User: A tryptophan sits in a loop at the binding site of this bacterial cupin, near strands rich in hydrophobic side chains. What does a minibinder need to fit there?

Target: MSSETGTRDDLPRDDRLYDSENAGTMSPEKMQTKLEKHGHVVTSWNDIGSIELPSSAVATMYKVGLPSNEAAPTVFKMWFPPGCTIEVHTHACDYTEFILAGSQRVGGKWLYPGDVRVGLANRGYGPLVAGPDGASVLVIFATGNWQGIPLDGNDGGTLGTDELTGRFETI

Starting binder: RLLTIEEMKKVAKAVAKGEEVETPQMSVFAQFIQNWLKNNPKVDVKDMTEEQLEDVYYHAILI

Structure prediction before any mutation:
């Protein structure tokens, strides 16, 4: 089938939907304690817990290393339900994205499991559209400065870095 | 199970006091607020408006 539909036979699906009633036993505080005492921790996305966003996406986040290190690289495991759309935006740090299951269209290109996207700080990308089977995505931000910054009526994906840098030179 | 504005306000108060929150969902939102404050360092968390809290919730993760 055409890659333009976001559908392929035999795509992995993320059928491990988060259940907030059973989630969250590995709090940031508990993870901190275990890391300080033992130097490592084994856990799961469900145990870390998640939040449902108004976009219908579900996010689980943790840091590479101690939760108390605000500057540490930050990892998100995201579930995007079928058709979930995220507007064009930037981040203030470099990042990489891995498709774990389903498919996601980023700008004009469909991504599938095994595809990797590398993104630079302050460069616009998107829109992002989850495929017909949804998208499970792992994103690693190089620092703790991961917040998404919408472009608000700008020409999506073509906005120059000077304009974006200006929005975030407020400190 | 979306957070309500009342839950968002409760989380903001906990952040202001350095206190832990009641649920994992609130814990994630507390981290969103803390990250937003790093990018808005002249704003005191106790002064965040409902509109700002909703904006944090809606836009915290554009990924």
């Amino acid at each position: 089938m055409s890659s333009e539909t976001g559908t392929r036979d035999d795509l992995p699906r993320d059928d491990r939907l988060y259940d907030s009633e059973n989630a969250g036993t590995m709090s940031p505080e508990k993870m901190q304690t275990k890391l300080e005492k033992h130097g490592h921790v084994v856990t799961s996305w469900n145990d870390i817990g998640s939040i449902e966003l108004p976009s219908s996406a579900v996010a689980t986040m943790y840091k590479v290393g101690l939760p108390s290190n605000e500057a540490a690289p930050t990892v998100f495991k995201m579930w995007f339900p079928p058709g979930c759309t995220i507007e064009v935006h930037t981040h203030a740090c470099d990042y990489t994205e891995f498709i774990l299951a389903g498919s996601q269209r980023v700008g004009g290109k469909w991504l599938y499991p095994g595809d990797v996207r590398v993104g630079l700080a302050n460069r616009g990308y998107g829109p992002l559209v989850a495929g017909p089977d949804g998208a499970s995505v792992l994103v690693i931000f190089a620092t703790g400065n991961w917040q998404g910054i919408p472009l608000d009526g700008n020409d999506g994906g073509t906005l120059g870095t000077d304009e974006l840098t200006g929005r975030f030179e407020t400190i | 199970r979306l957070l309500t504005i009342e839950e968002m306000k409760k989380v903001a108060k906990a952040v202001a006091k350095g206190e832990e929150v009641e649920t994992p969902q609130m814990s994630v939102f507390a981290q969103f607020i803390q990250n937003w404050l790093k990018n808005n360092p002249k704003v005191d968390v106790k002064d965040m408006t409902e509109e700002q809290l909703e904006d944090v919730y809606y836009h915290a993760i554009l990924i």

Advisor: All structures and binding effects here are computed, not measured, and may be mistaken. The binder meets the cupin mainly through its second and third helices and both chain ends. Each mutant is compared with the reference, the best design so far.

User: What does Ile63Tyr do at the binder's C-terminus?

Advisor: It is predicted to be very harmful. Ile63 nestles against the target's Phe76, Met78, Val139 and Phe141, whereas the mutant has no reliable bound arrangement. Tyrosine may be too large or polar for that hydrophobic pocket.

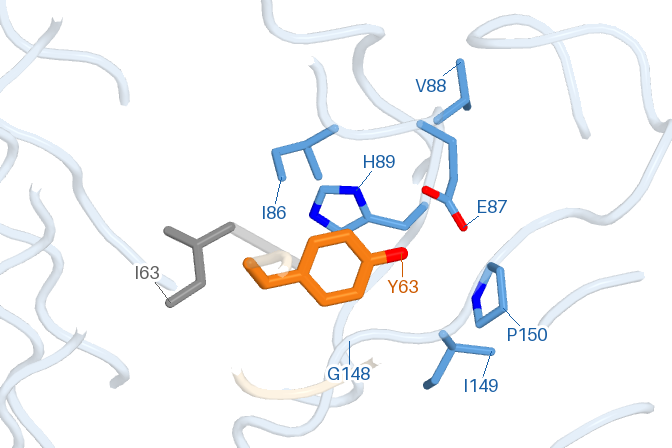
Ile63Tyr overlaid on the reference pose, with the old side chain gray, the new one orange, and target residues including His89 and Pro150 blue. Only one of the repeated predictions is pictured each time, with dashes for its possible hydrogen bonds; the text follows the consensus of the predictions, so the two can differ.

User: And Phe32Tyr, in the second helix?

Advisor: Predicted binding is sharply reduced. Phe32 lies among the target's Ile51, Leu53, Met61, Phe76 and Trp146, the loop tryptophan. The mutant cannot be placed with confidence, perhaps because its added hydroxyl is costly to bury in nonpolar surroundings.

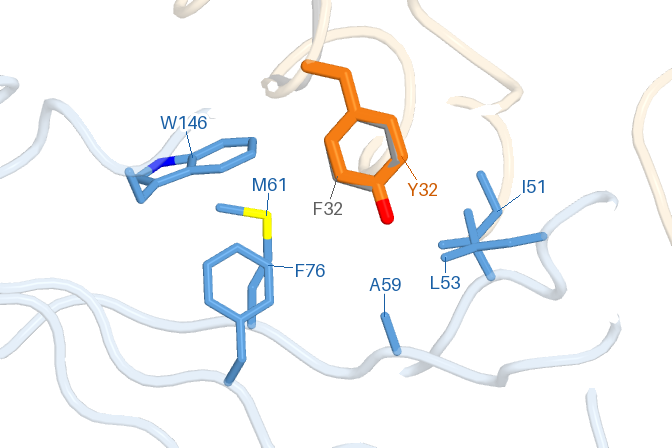
Phe32Tyr overlaid among target Ile51, Leu53, Met61, Phe76 and Trp146.

User: How about Asn35Trp, one turn along?

Advisor: The predicted effect is strongly negative. Asn35 rests against target Trp146, and no convincing complex emerges once it is replaced. There may be no room for a second indole ring.

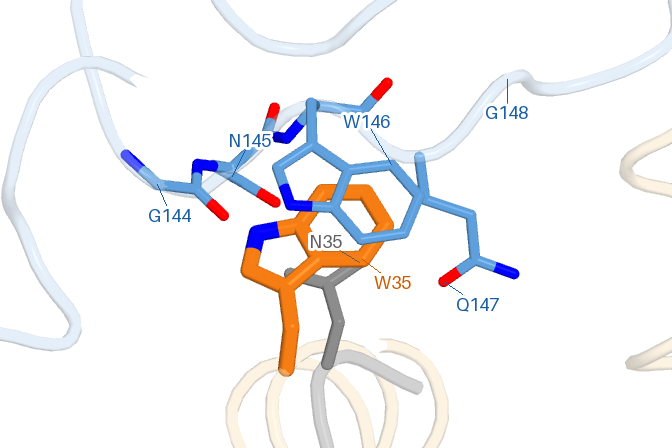
Asn35Trp overlaid beside target Asn145, Trp146 and Gln147.

User: What happens with Ala60Gln in the third helix?

Advisor: It comes out far behind in the prediction. Ala60 has no persistent target contact, so contacts do not explain why the mutant lacks a dependable pose. Crowding by the longer side chain is one possibility.

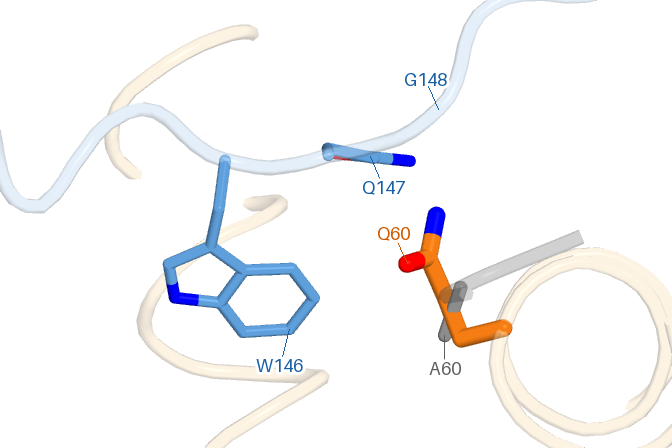
Ala60Gln overlaid near target Trp146, Gln147 and Gly148.

User: And His59Arg next door?

Advisor: This is predicted to be helpful, and the mutant becomes the reference. Both histidine and arginine lean on target Pro150, so the contacts leave the gain unexplained.

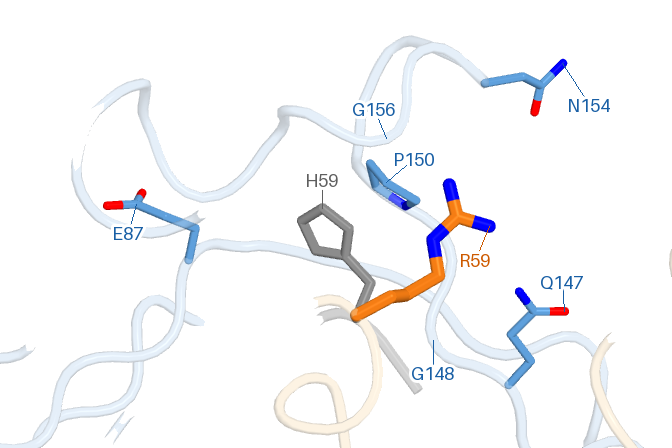
His59Arg with target Glu87, Gln147, Gly148 and Pro150.

User: What about Val28Ile in the second helix?

Advisor: Predicted binding is improved, and Ile28 joins Arg59 in the reference. Valine touches target Ser50 and Ile51, while isoleucine also reaches Met61, suggesting that its extra carbon fills a small hydrophobic gap. The backbone of binder Ile63 also gains a hydrogen bond to target His91.

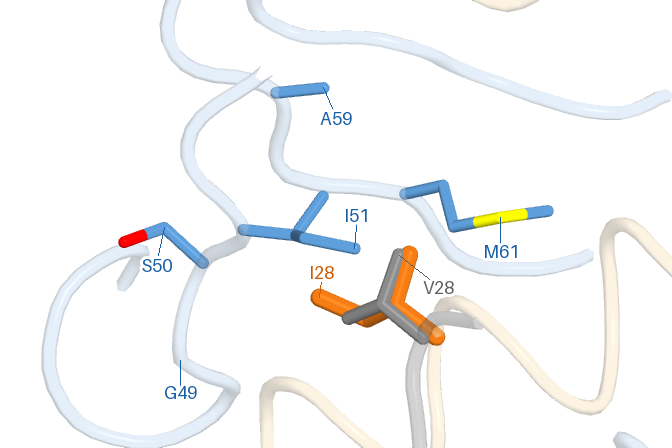
Val28Ile with target Ser50, Ile51 and Met61.

User: How does Ile63Glu fare?

Advisor: It underperforms badly in silico. In the current reference, Ile63 contacts its hydrophobic pocket and target Trp146, while its backbone hydrogen-bonds to target His91 and Tyr125. Glutamate yields no trustworthy pose, plausibly because burying a charge there is expensive.

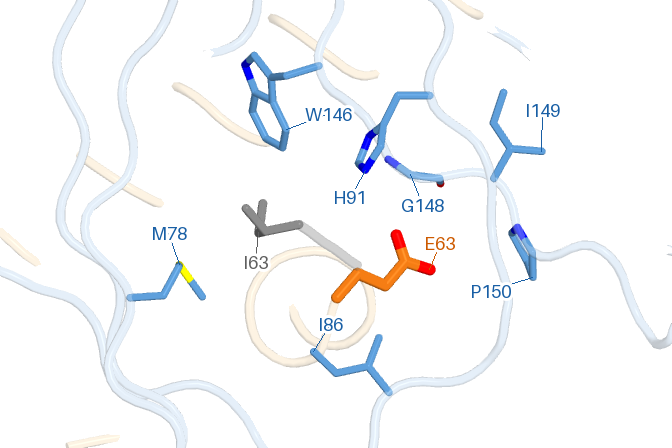
Ile63Glu overlaid near target Met78, His91 and Trp146.

User: What about the pair Leu3Tyr/Phe32Ile?

Advisor: Together they are predicted to be very harmful. Position 3, in the N-terminal loop, touches target Ile51 either way. Ile32, however, keeps only target Trp146, losing Ile51, Leu53, Met61 and Phe76, and binder Asn39 loses its hydrogen bond to target Asn145. The missing phenyl ring is the likelier cause, though neither substitution is tested alone.

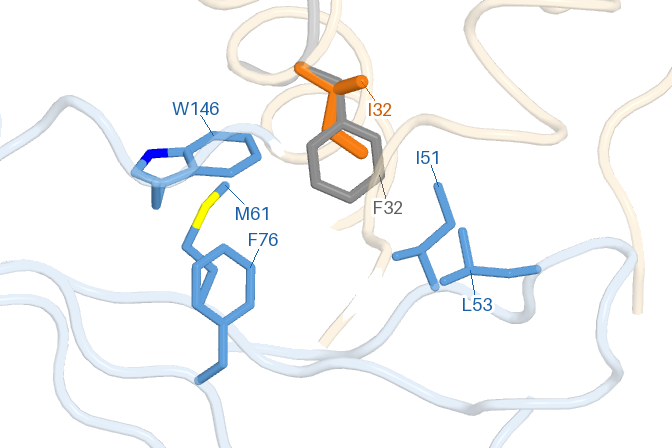
Phe32Ile with target Ile51, Leu53, Met61, Phe76 and Trp146.

User: And Gln31Met/Tyr57Leu, across the second and third helices?

Advisor: Predicted binding is greatly reduced. Met31 keeps the contact with target Met61 and adds Pro28. Tyr57 lies along target Ile51 to Pro54 and hydrogen-bonds to the Glu52 backbone, but Leu57 only grazes target Phe168. The binder shifts, and its Arg1 also lets go of Glu52. Tyrosine may anchor this strand, although the pairing prevents firm blame.

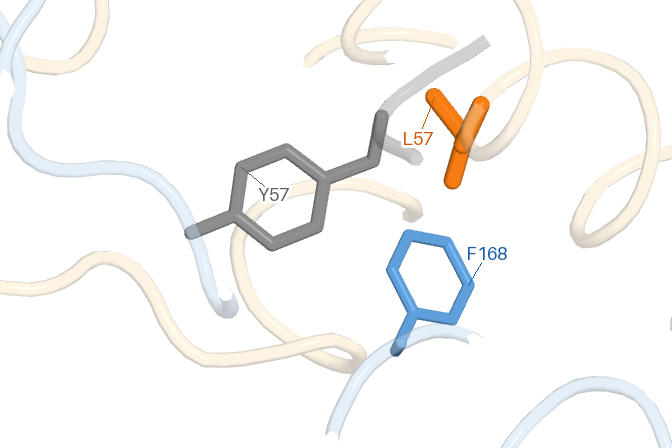
Tyr57Leu near target Phe168, with the old binder overlaid on the new pose.

User: What does Glu54Lys/Ile61Ser do in the third helix?

Advisor: It comes out far ahead in the prediction, and both substitutions enter the reference. Glu54 has no stable partner, whereas Lys54 lies against target Phe168. Ile61 contacts target Ala57, Phe80 and Ile86, while the smaller serine merely brushes Ile86 and Leu53 to Ser55. Binder Leu2 and Ile5 gain contacts near the target's C-terminus, though others disappear, including that of Ile28 with target Met61. Lysine's long hydrocarbon stem may suit the aromatic ring, or serine may relieve crowding, but the credit belongs to the pair.

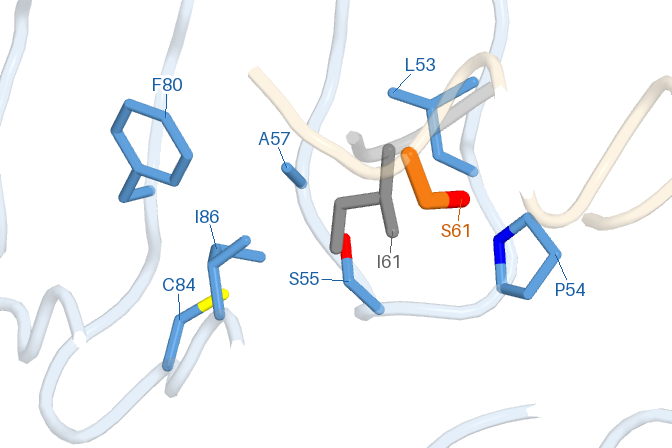
Ile61Ser with target Leu53, Pro54, Ser55, Ala57, Phe80 and Ile86.

User: And Arg1His at the N-terminus?

Advisor: Predicted binding is essentially unchanged, so the reference keeps Arg1. The hydrogen bond to target Glu52 comes from the binder's backbone, which probably explains the tolerance. Binder Leu2 and Ile5 lose touch with target Ile171 at no evident cost.

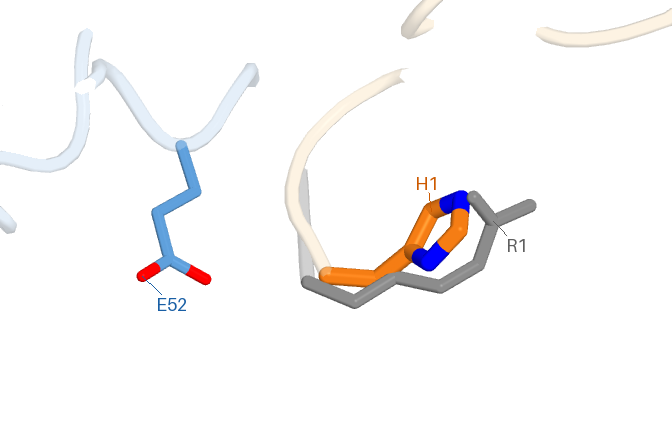
Arg1His beside target Glu52.

User: What about Tyr58Ile in the third helix?

Advisor: It is predicted to be harmless, without displacing the reference. Tyr58 hydrogen-bonds to target Glu87 and the Thr158 backbone, and covers a broad patch including Pro150, Leu159, Leu164 and Phe168. Isoleucine retains only the last two. A new contact between binder Met8 and target Phe168 may compensate, or the tyrosine may contribute less than its footprint suggests.

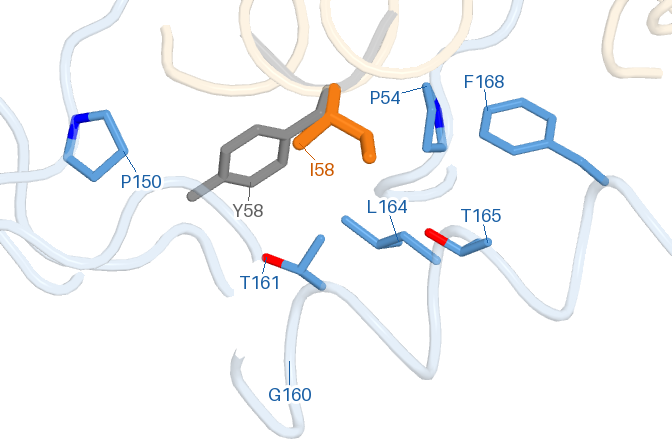
Tyr58Ile with target Pro150, Leu164 and Phe168.

User: How does Met8Asp/Leu62Lys compare?

Advisor: The predicted effect is heavily negative. Met8, in the first helix, only skims target Ile171, while Leu62, in the tail, sits against target Glu87, His89, Gly148 and Pro150. With both charged, the binder finds no credible placement. Losing the more engaged leucine may matter most, but aspartate could also destabilize the first helix.

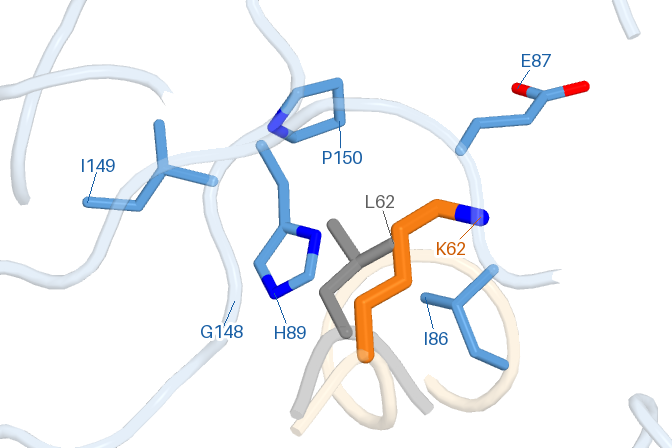
Leu62Lys with target Glu87, His89, Gly148 and Pro150.

User: And Phe29Met in the second helix?

Advisor: It comes out about level in the prediction and is not carried forward. Either side chain touches target Ile51, suggesting that this hydrophobic contact needs no ring.

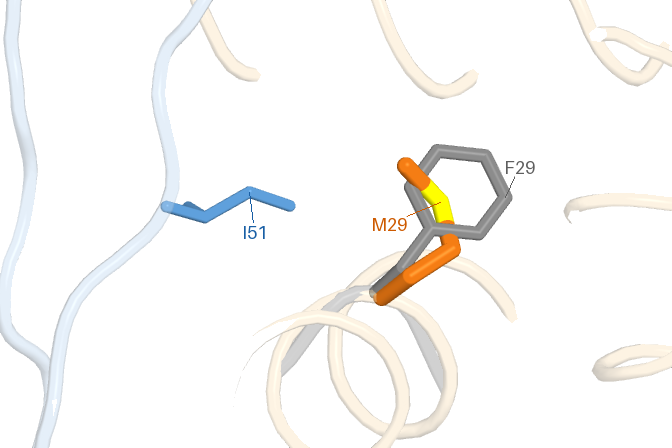
Phe29Met beside target Ile51.

User: What happens with Tyr57Lys/Tyr58Leu?

Advisor: This mutant underperforms by a wide margin in silico. Lys57 retains only target Pro54 and loses the bond to the Glu52 backbone, while Leu58 touches only target Glu87. The binder shifts and its N-terminal contacts rearrange. Since position 58 tolerates isoleucine, losing Tyr57 is the more probable cause.

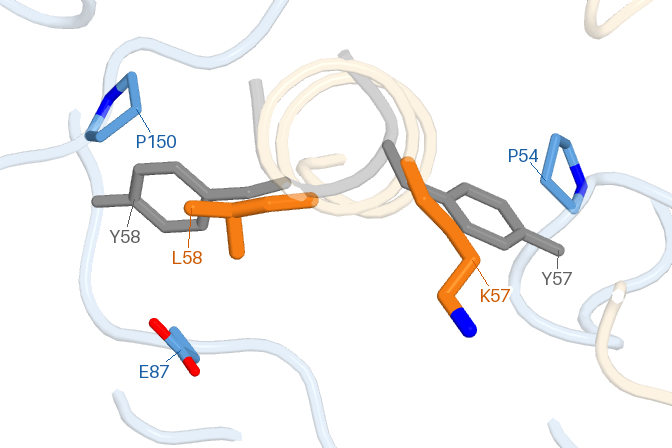
Tyr57Lys/Tyr58Leu near target Pro54, Glu87 and Pro150, with the old binder overlaid on the new pose.

User: What about Asn35Asp/Tyr58Lys?

Advisor: The predicted effect is roughly neutral, and the reference stands. Asp35 stays against target Trp146, adding a hydrogen bond to it and a salt bridge to target Lys63. Lys58 gives up the tyrosine's network for a glancing touch on target Pro54. Gains and losses may cancel, or both may be small.

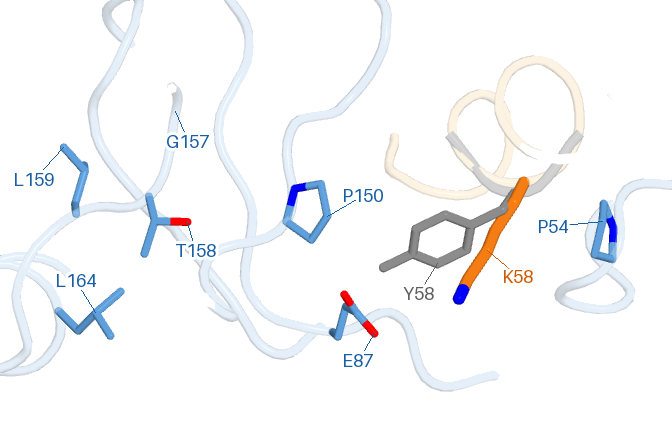
Tyr58Lys with target Pro54, Glu87, Pro150 and Thr158.

User: How does Phe32Tyr behave in the current reference?

Advisor: Predicted binding is reduced, though less severely than in the starting binder. Tyr32 keeps target Ile51, Met61, Phe76 and Trp146 but loses Leu53. Again, the hydroxyl seems poorly suited to this nonpolar patch.

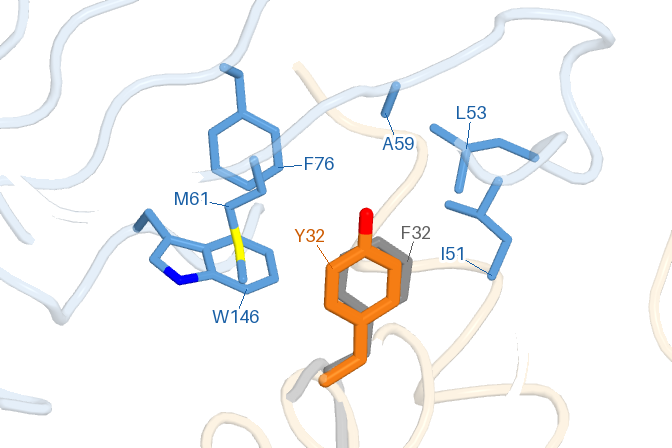
Phe32Tyr with target Ile51, Leu53, Met61, Phe76 and Trp146.

User: Which design ranks highest overall?

Advisor: The one carrying Val28Ile/Glu54Lys/His59Arg/Ile61Ser, which far outperforms the start in silico and has a confidently modelled interface.

Its sequence: RLLTIEEMKKVAKAVAKGEEVETPQMSIFAQFIQNWLKNNPKVDVKDMTEEQLKDVYYRASLI

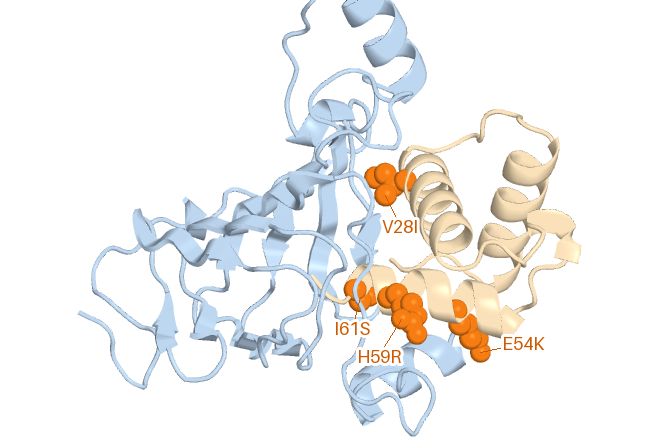
The whole final complex, with the target pale blue, the binder pale orange and the substituted side chains as orange spheres.

User: So what does this target want from a binder?

Advisor: The predictions favor hydrophobic anchors that fit closely: Phe32 between the target's strands and Trp146, and Ile63 in the pocket lined by target Phe76, Met78, Val139 and Phe141. Paired substitutions also point to keeping Tyr57 along the target's Glu52 backbone and, less certainly, Leu62 against target His89 and Pro150.

Around that core, they favor Ile28, Arg59, and Lys54 together with Ser61. Binder positions 1, 29 and 58 appear more forgiving, despite the many contacts of Tyr58. The predictions argue against tyrosine or glutamate at 63, an added hydroxyl at 32, bulky side chains at 35 and 60, and probably removal of the aromatic ring at 32 or 57.